The site on the aminoacyl carrier protein of Agrobacterium fabrum posed a mixed chemical problem: a binder had to cover exposed aliphatic and aromatic side chains while accommodating the serines and charged residues beside them.

Target sequence: MNATIREILAKFGQLPTPVDTIADEADLYAAGLSSFASVQLMLGIEEAFDIEFPDNLLNRKSFASIKAIEDTVKLILDGKEAA

Starting 74-residue minibinder: SKKKLEKLKKKLLKDFLKTAEEEKKLGPKAKEIAISATKQFIDYINMPGVTEKMVRALYLLLTEEMMVKVKENQ

In silico complex, binder last:
């Protein structure tokens, strides 16, 4: 999961620093993540994990760090599995 | 559908502009931030190939970004 998220972030995040230098809990907005890049990141994550972000998880908190993205994806996958 | 997408664009632009007008009242820096965010939203939703999910996602994320930037510059 972590490696897949990092690959998508490298592709779409438009960050000025290499993703492998970014800690899991580091603030991605402070690192340069824009709202436009966040939409592209969301679409890439949806495809990679076969999920759909609900509107209530389309917020800055969900994309604030690699760890936050992982937690959000796990939350969505757990809701999908419970069905 | 194209009709559903255009309805969504109009609704979310209206909601975005309402928020942007409130942020502009907070000062000249807030006004600049809100104008820039508004232009970005309009440009994005008018791009070919944009989907309902992309419009909703940008609306939610850009609205929050605008408000955070305004707060940081107060």
């Amino acid at each position: 999961m972590n490696a897949t998220i990092r690959e998508i972030l490298a592709k779409f995040g438009q960050l000025p620093t290499p993703v492998d230098t970014i800690a899991d809990e580091a603030d991605l907005y402070a690192a340069g993540l824009s709202s436009f890049a966040s939409v592209q990141l969301m679409l890439g994550i949806e495809e990679a994990f076969d999920i759909e972000f609900p509107d209530n998880l389309l917020n800055r908190k969900s994309f604030a760090s690699i760890k936050a993205i992982e937690d959000t994806v796990k939350l969505i996958l757990d809701g999908k599995e419970a069905a | 559908s194209k009709k559903k997408l255009e309805k969504l664009k109009k609704k979310l632009l209206k909601d975005f502009l309402k928020t942007a007008e409130e942020e502009k009242k907070l000062g000249p820096k807030a006004k600049e931030i809100a104008i820039s965010a508004t232009k970005q939203f309009i440009d994005y939703i008018n791009m070919p190939g944009v989907t309902e999910k992309m419009v909703r996602a940008l609306y939610l994320l850009l609205t929050e970004e605008m408000m955070v930037k305004v707060k940081e510059n107060q």

The binder met this surface mainly through helix 3. All structures and binding outcomes here were computed, with no experimental measurements behind them.

## Mutant 1

The swaps were K to H at position 53 and E to Q at position 65. Binder K53 had touched target M42, salt-bridged E46 and hydrogen-bonded to the F53 backbone; binder E65 had hydrogen-bonded to target S35. Affinity was estimated to be far lower than for the starting design, which remained the parent sequence. H53 hydrogen-bonded to target E46 and E52, and Q65 retained target S35. The lost salt bridge may have mattered, but neither swap was isolated.

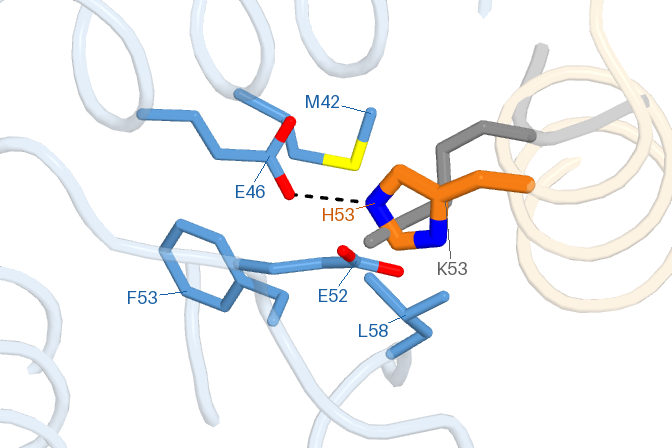
K to H at position 53 near target M42, E46, E52 and F53, with the old side chain gray, the new orange and target residues blue. Each close-up shows one of several predicted models, with close polar atoms joined by dashes; the description keeps to bonds found in a majority of the models.

## Mutant 2

K to E at position 10, away from the interface, accompanied R to T at position 56, where arginine had salt-bridged target D55. Carrying both, the binder was slightly improved in predicted binding. E10 made no lasting contact and T56 only grazed target D55, leaving the gain unexplained. Both swaps were carried forward.

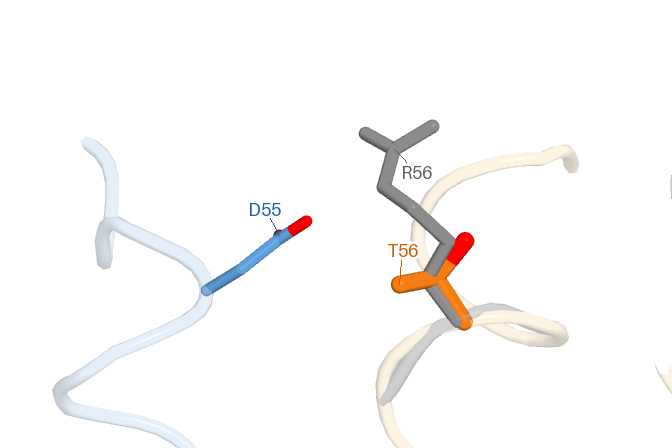
R to T at position 56 beside target D55.

## Mutant 3

L to F at position 58 replaced a helix 3 leucine lying against target S35, F36 and V39. Modelled binding improved, and this became the parent sequence. F58 met the same residues, its larger ring probably covering them more fully. Binder M47 also replaced binder Q40 against target F36.

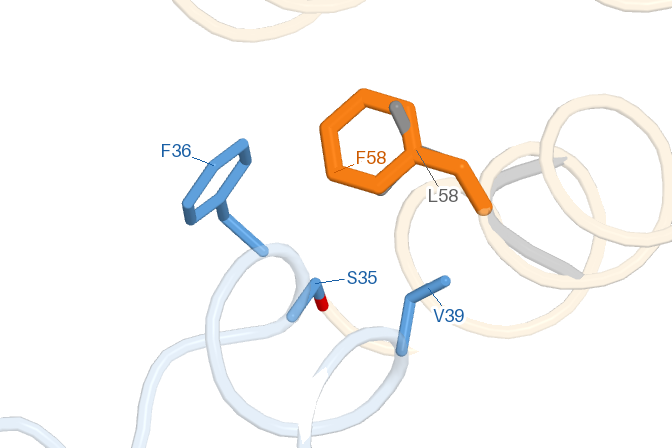
L to F at position 58 with target S35, F36 and V39.

## Mutant 4

K to I at position 53 was paired with L to D at position 61. The lysine had bridged to target E46, while the leucine had nestled among target S38, L58, N59 and F63. Predicted binding strength seemed far lower than for the parent sequence. No reliable pose emerged, although placing a carboxylate in a largely nonpolar pocket was a plausible cost.

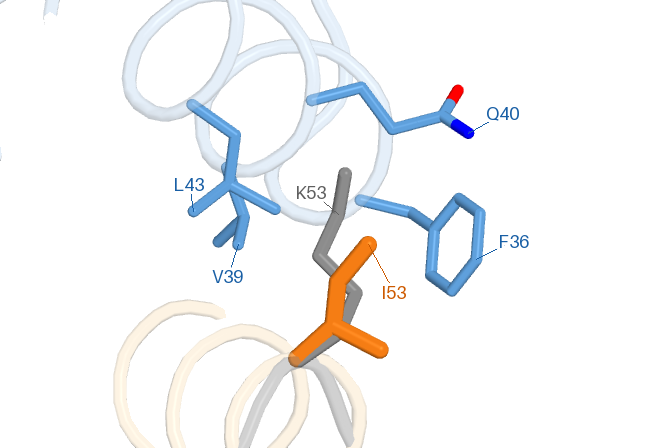
K to I at position 53 near target F36, V39, Q40 and L43, with the old binder overlaid on the new pose.

## Mutant 5

This mutant combined L to S at position 62 with V to Q at position 68. The leucine had rested on target S35, and the valine had brushed target R60. With these swaps applied, binding was expected to go down. S62 made a backbone hydrogen bond to target S35 and Q68 lay against target R60, but binder M47, M54 and A57 each lost nonpolar contact, perhaps outweighing those additions.

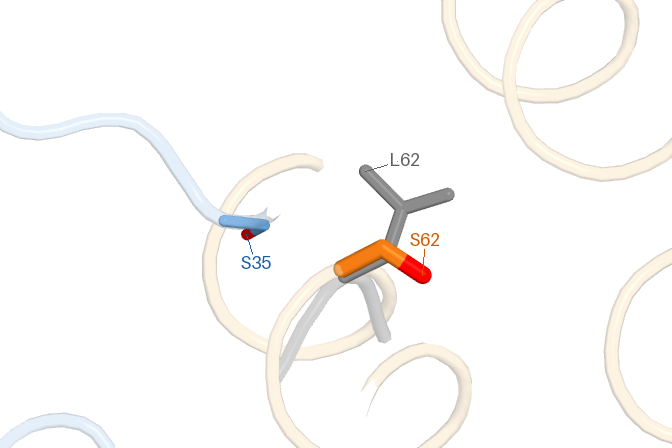
L to S at position 62 beside target S35.

## Mutant 6

A to V at position 57 came with E to W at position 65. The alanine had sat against target V39, M42 and L58, and the glutamate had hydrogen-bonded to target S35. Following the swaps, the complex was predicted to be far less stable. The binder could not be placed reliably, so crowding by the larger side chains remained conjecture.

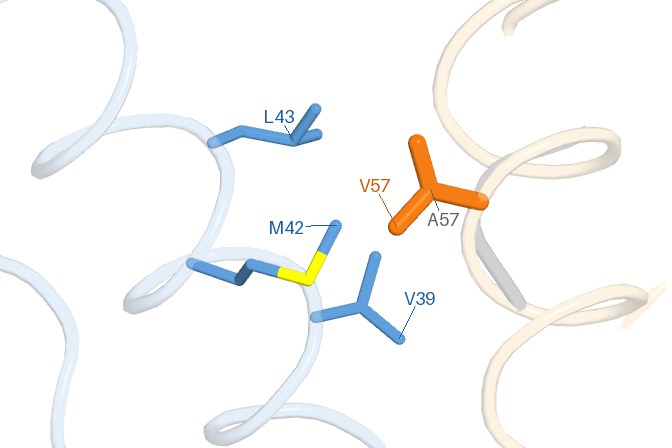
A to V at position 57 near target V39, M42 and L43, with the old binder overlaid on the new pose.

## Mutant 7

The swaps were M to V at position 47, a loop residue touching target F36, and L to R at position 60, which contacted target D55 and L58. Estimated affinity was close to that of the parent sequence, which was retained. V47 lost contact with the target, while the new arginine kept the leucine's partners, possibly through its aliphatic stem.

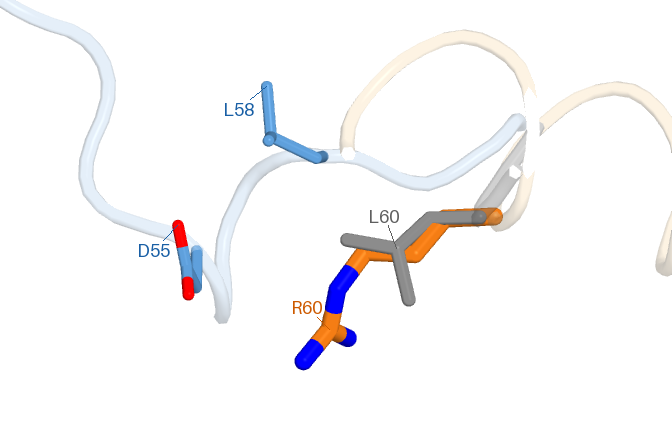
L to R at position 60 with target D55 and L58.

## Mutant 8

T to R at position 56 accompanied L to F at position 61. The threonine had skimmed target D55; the leucine had occupied the pocket of target S38, L58, N59 and F63. With both swaps, the binder showed improved computed binding and became the parent sequence. R56 restored the salt bridge to target D55, while F61 kept the pocket contacts and added packing against target S35 and V39. Either the charge pair or fuller packing could have contributed.

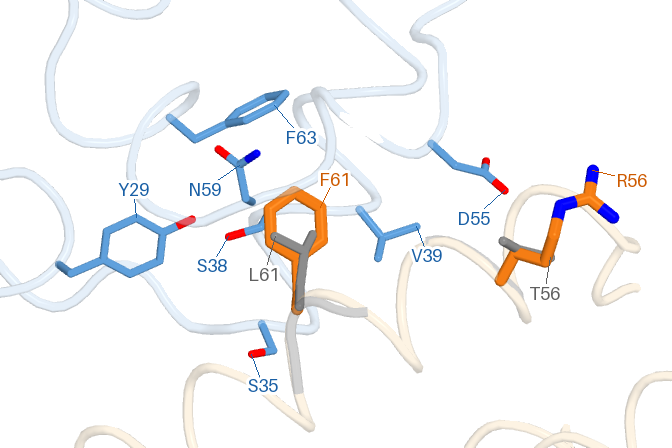
L to F at position 61 and T to R at position 56 among target S35, S38, V39, D55, N59 and F63.

## Mutant 9

A to W at position 57 was combined with L to H at position 62. The alanine had touched target V39 and M42, and the leucine target S35. Predicted binding worsened greatly. W57 reached target M42, F53, L58 and F63, while H62 scarcely met target S35. Binder K53 lost its hydrogen bond to the target backbone and binder R56 its salt bridge, suggesting that added bulk disturbed the helix's fit, though the swaps were not separated.

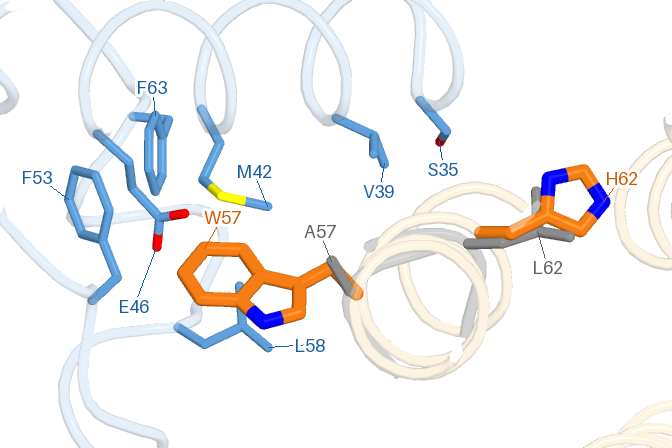
A to W at position 57 and L to H at position 62 among target S35, V39, M42, F53, L58 and F63.

## Mutant 10

K to I at position 53 was made alone, replacing the lysine that engaged target M42, E46 and the F53 backbone. Modelled binding strength was probably lower than for the parent sequence. I53 only brushed target M42 and L43. The likely cost was the missing ammonium group, which had supplied both salt bridge and hydrogen bond.

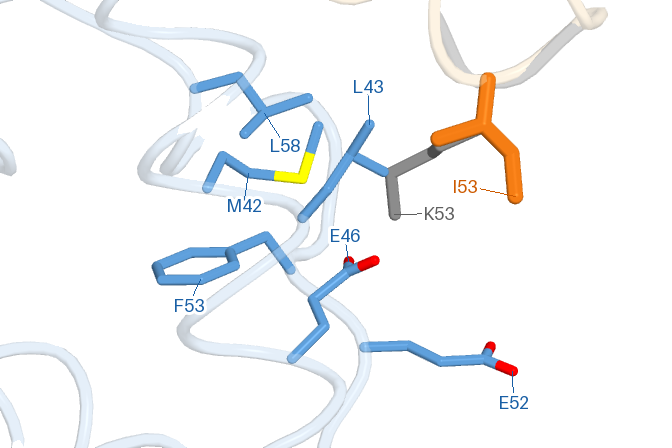
K to I at position 53 near target M42, L43, E46 and F53.

## Mutant 11

The swaps were M to E at position 54, which lay on target V39 and L43, and V to L at position 68, which lay on target R60. With these applied, binding was expected to stay about flat, and neither was kept. Both new residues retained those partners, the glutamate perhaps using its methylene groups as methionine had.

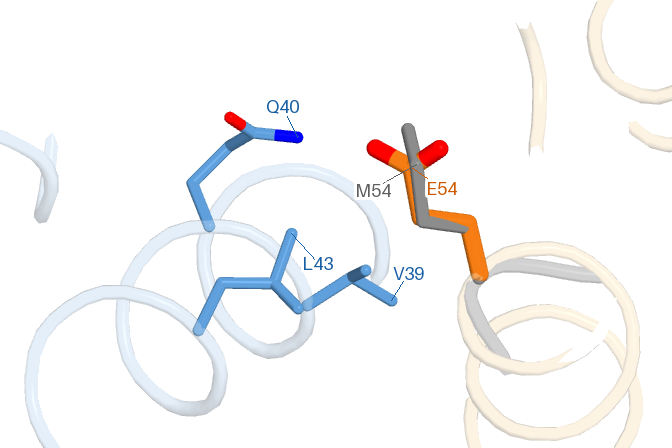
M to E at position 54 with target V39, Q40 and L43.

## Mutant 12

K to D at position 53 joined F to S at position 61. The lysine had paired with target E46, and the phenylalanine had filled the pocket beside target F63. Following these swaps, the modelled complex was far less stable. No dependable pose was obtained; repulsion from target E46 and an emptied pocket were both plausible causes.

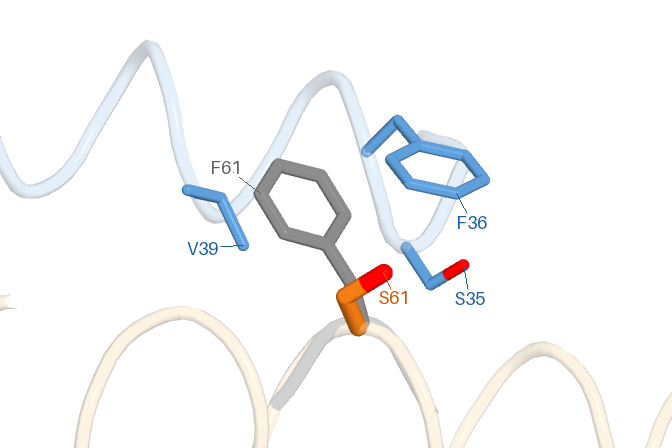
F to S at position 61 near target S35, F36 and V39, with the old binder overlaid on the new pose.

## Mutant 13

E to Y at position 65 replaced the glutamate hydrogen-bonded to target S35. Affinity was estimated to be lower than that of the parent sequence. Y65 made only glancing contact with target S35 and R60, so the decline probably reflected a polar interaction lost without replacement.

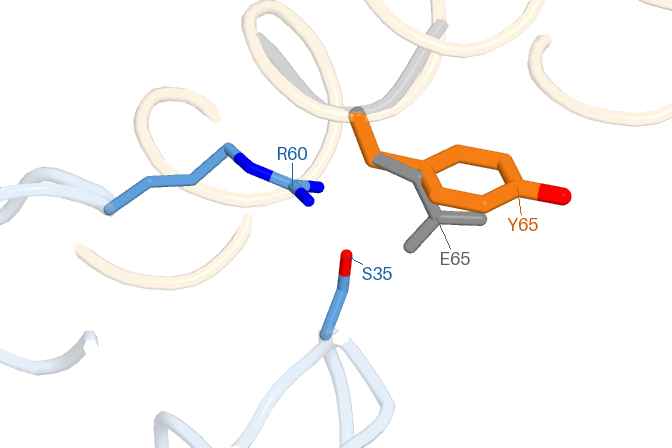
E to Y at position 65 with target S35 and R60.

## Mutant 14

K to A at position 24, a helix 1 site without lasting target contact, accompanied E to D at position 65, the partner of target S35. Carrying both, the binder was essentially unchanged in predicted binding, and the parent sequence stood. A24 stayed off the interface, while D65 salt-bridged target R60, possibly offsetting the lost hydrogen bond.

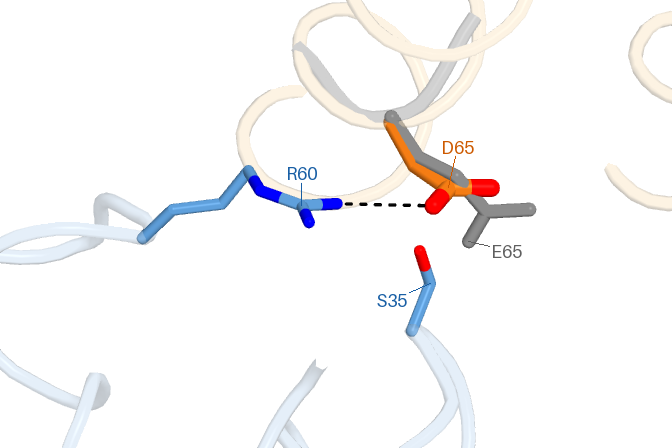
E to D at position 65 with target S35 and R60.

## The resulting design

Mutant 8 was the best overall: SKKKLEKLKEKLLKDFLKTAEEEKKLGPKAKEIAISATKQFIDYINMPGVTEKMVRAFYLFLTEEMMVKVKENQ

It was predicted to bind far better than the starting design and carried K to E at position 10 and L to F at positions 58 and 61, position 56 having returned to arginine.

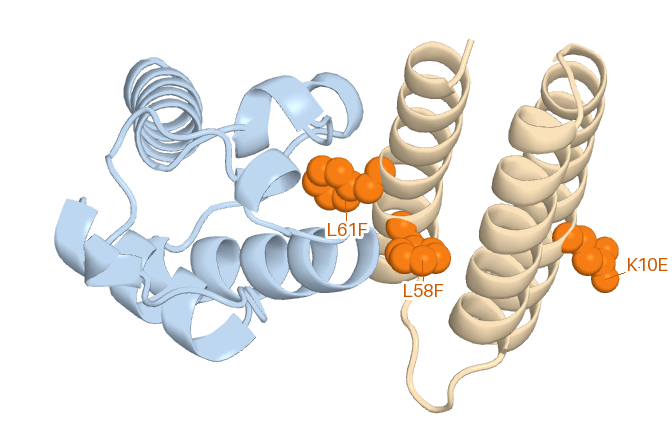
The final complex, with the target pale blue, the binder pale orange and side chains that differ from the start as orange spheres.

The predictions favored a helix 3 presenting aromatic rings at position 58, over target F36 and V39, and at position 61, beside target L58 and F63, although only the former was tested alone. Around this core they favored lysine at binder position 53, for target E46 and the F53 backbone, and an acidic residue at position 65, for target S35 or R60. Binder positions 47, 54, 56, 60 and 68 tolerated at least some change. The predictions disfavored tyrosine at 65 and probably isoleucine at 53, and, on the evidence of paired swaps only, residues larger than alanine at 57, small polar or acidic residues at 61, and polar replacements for leucine at 62.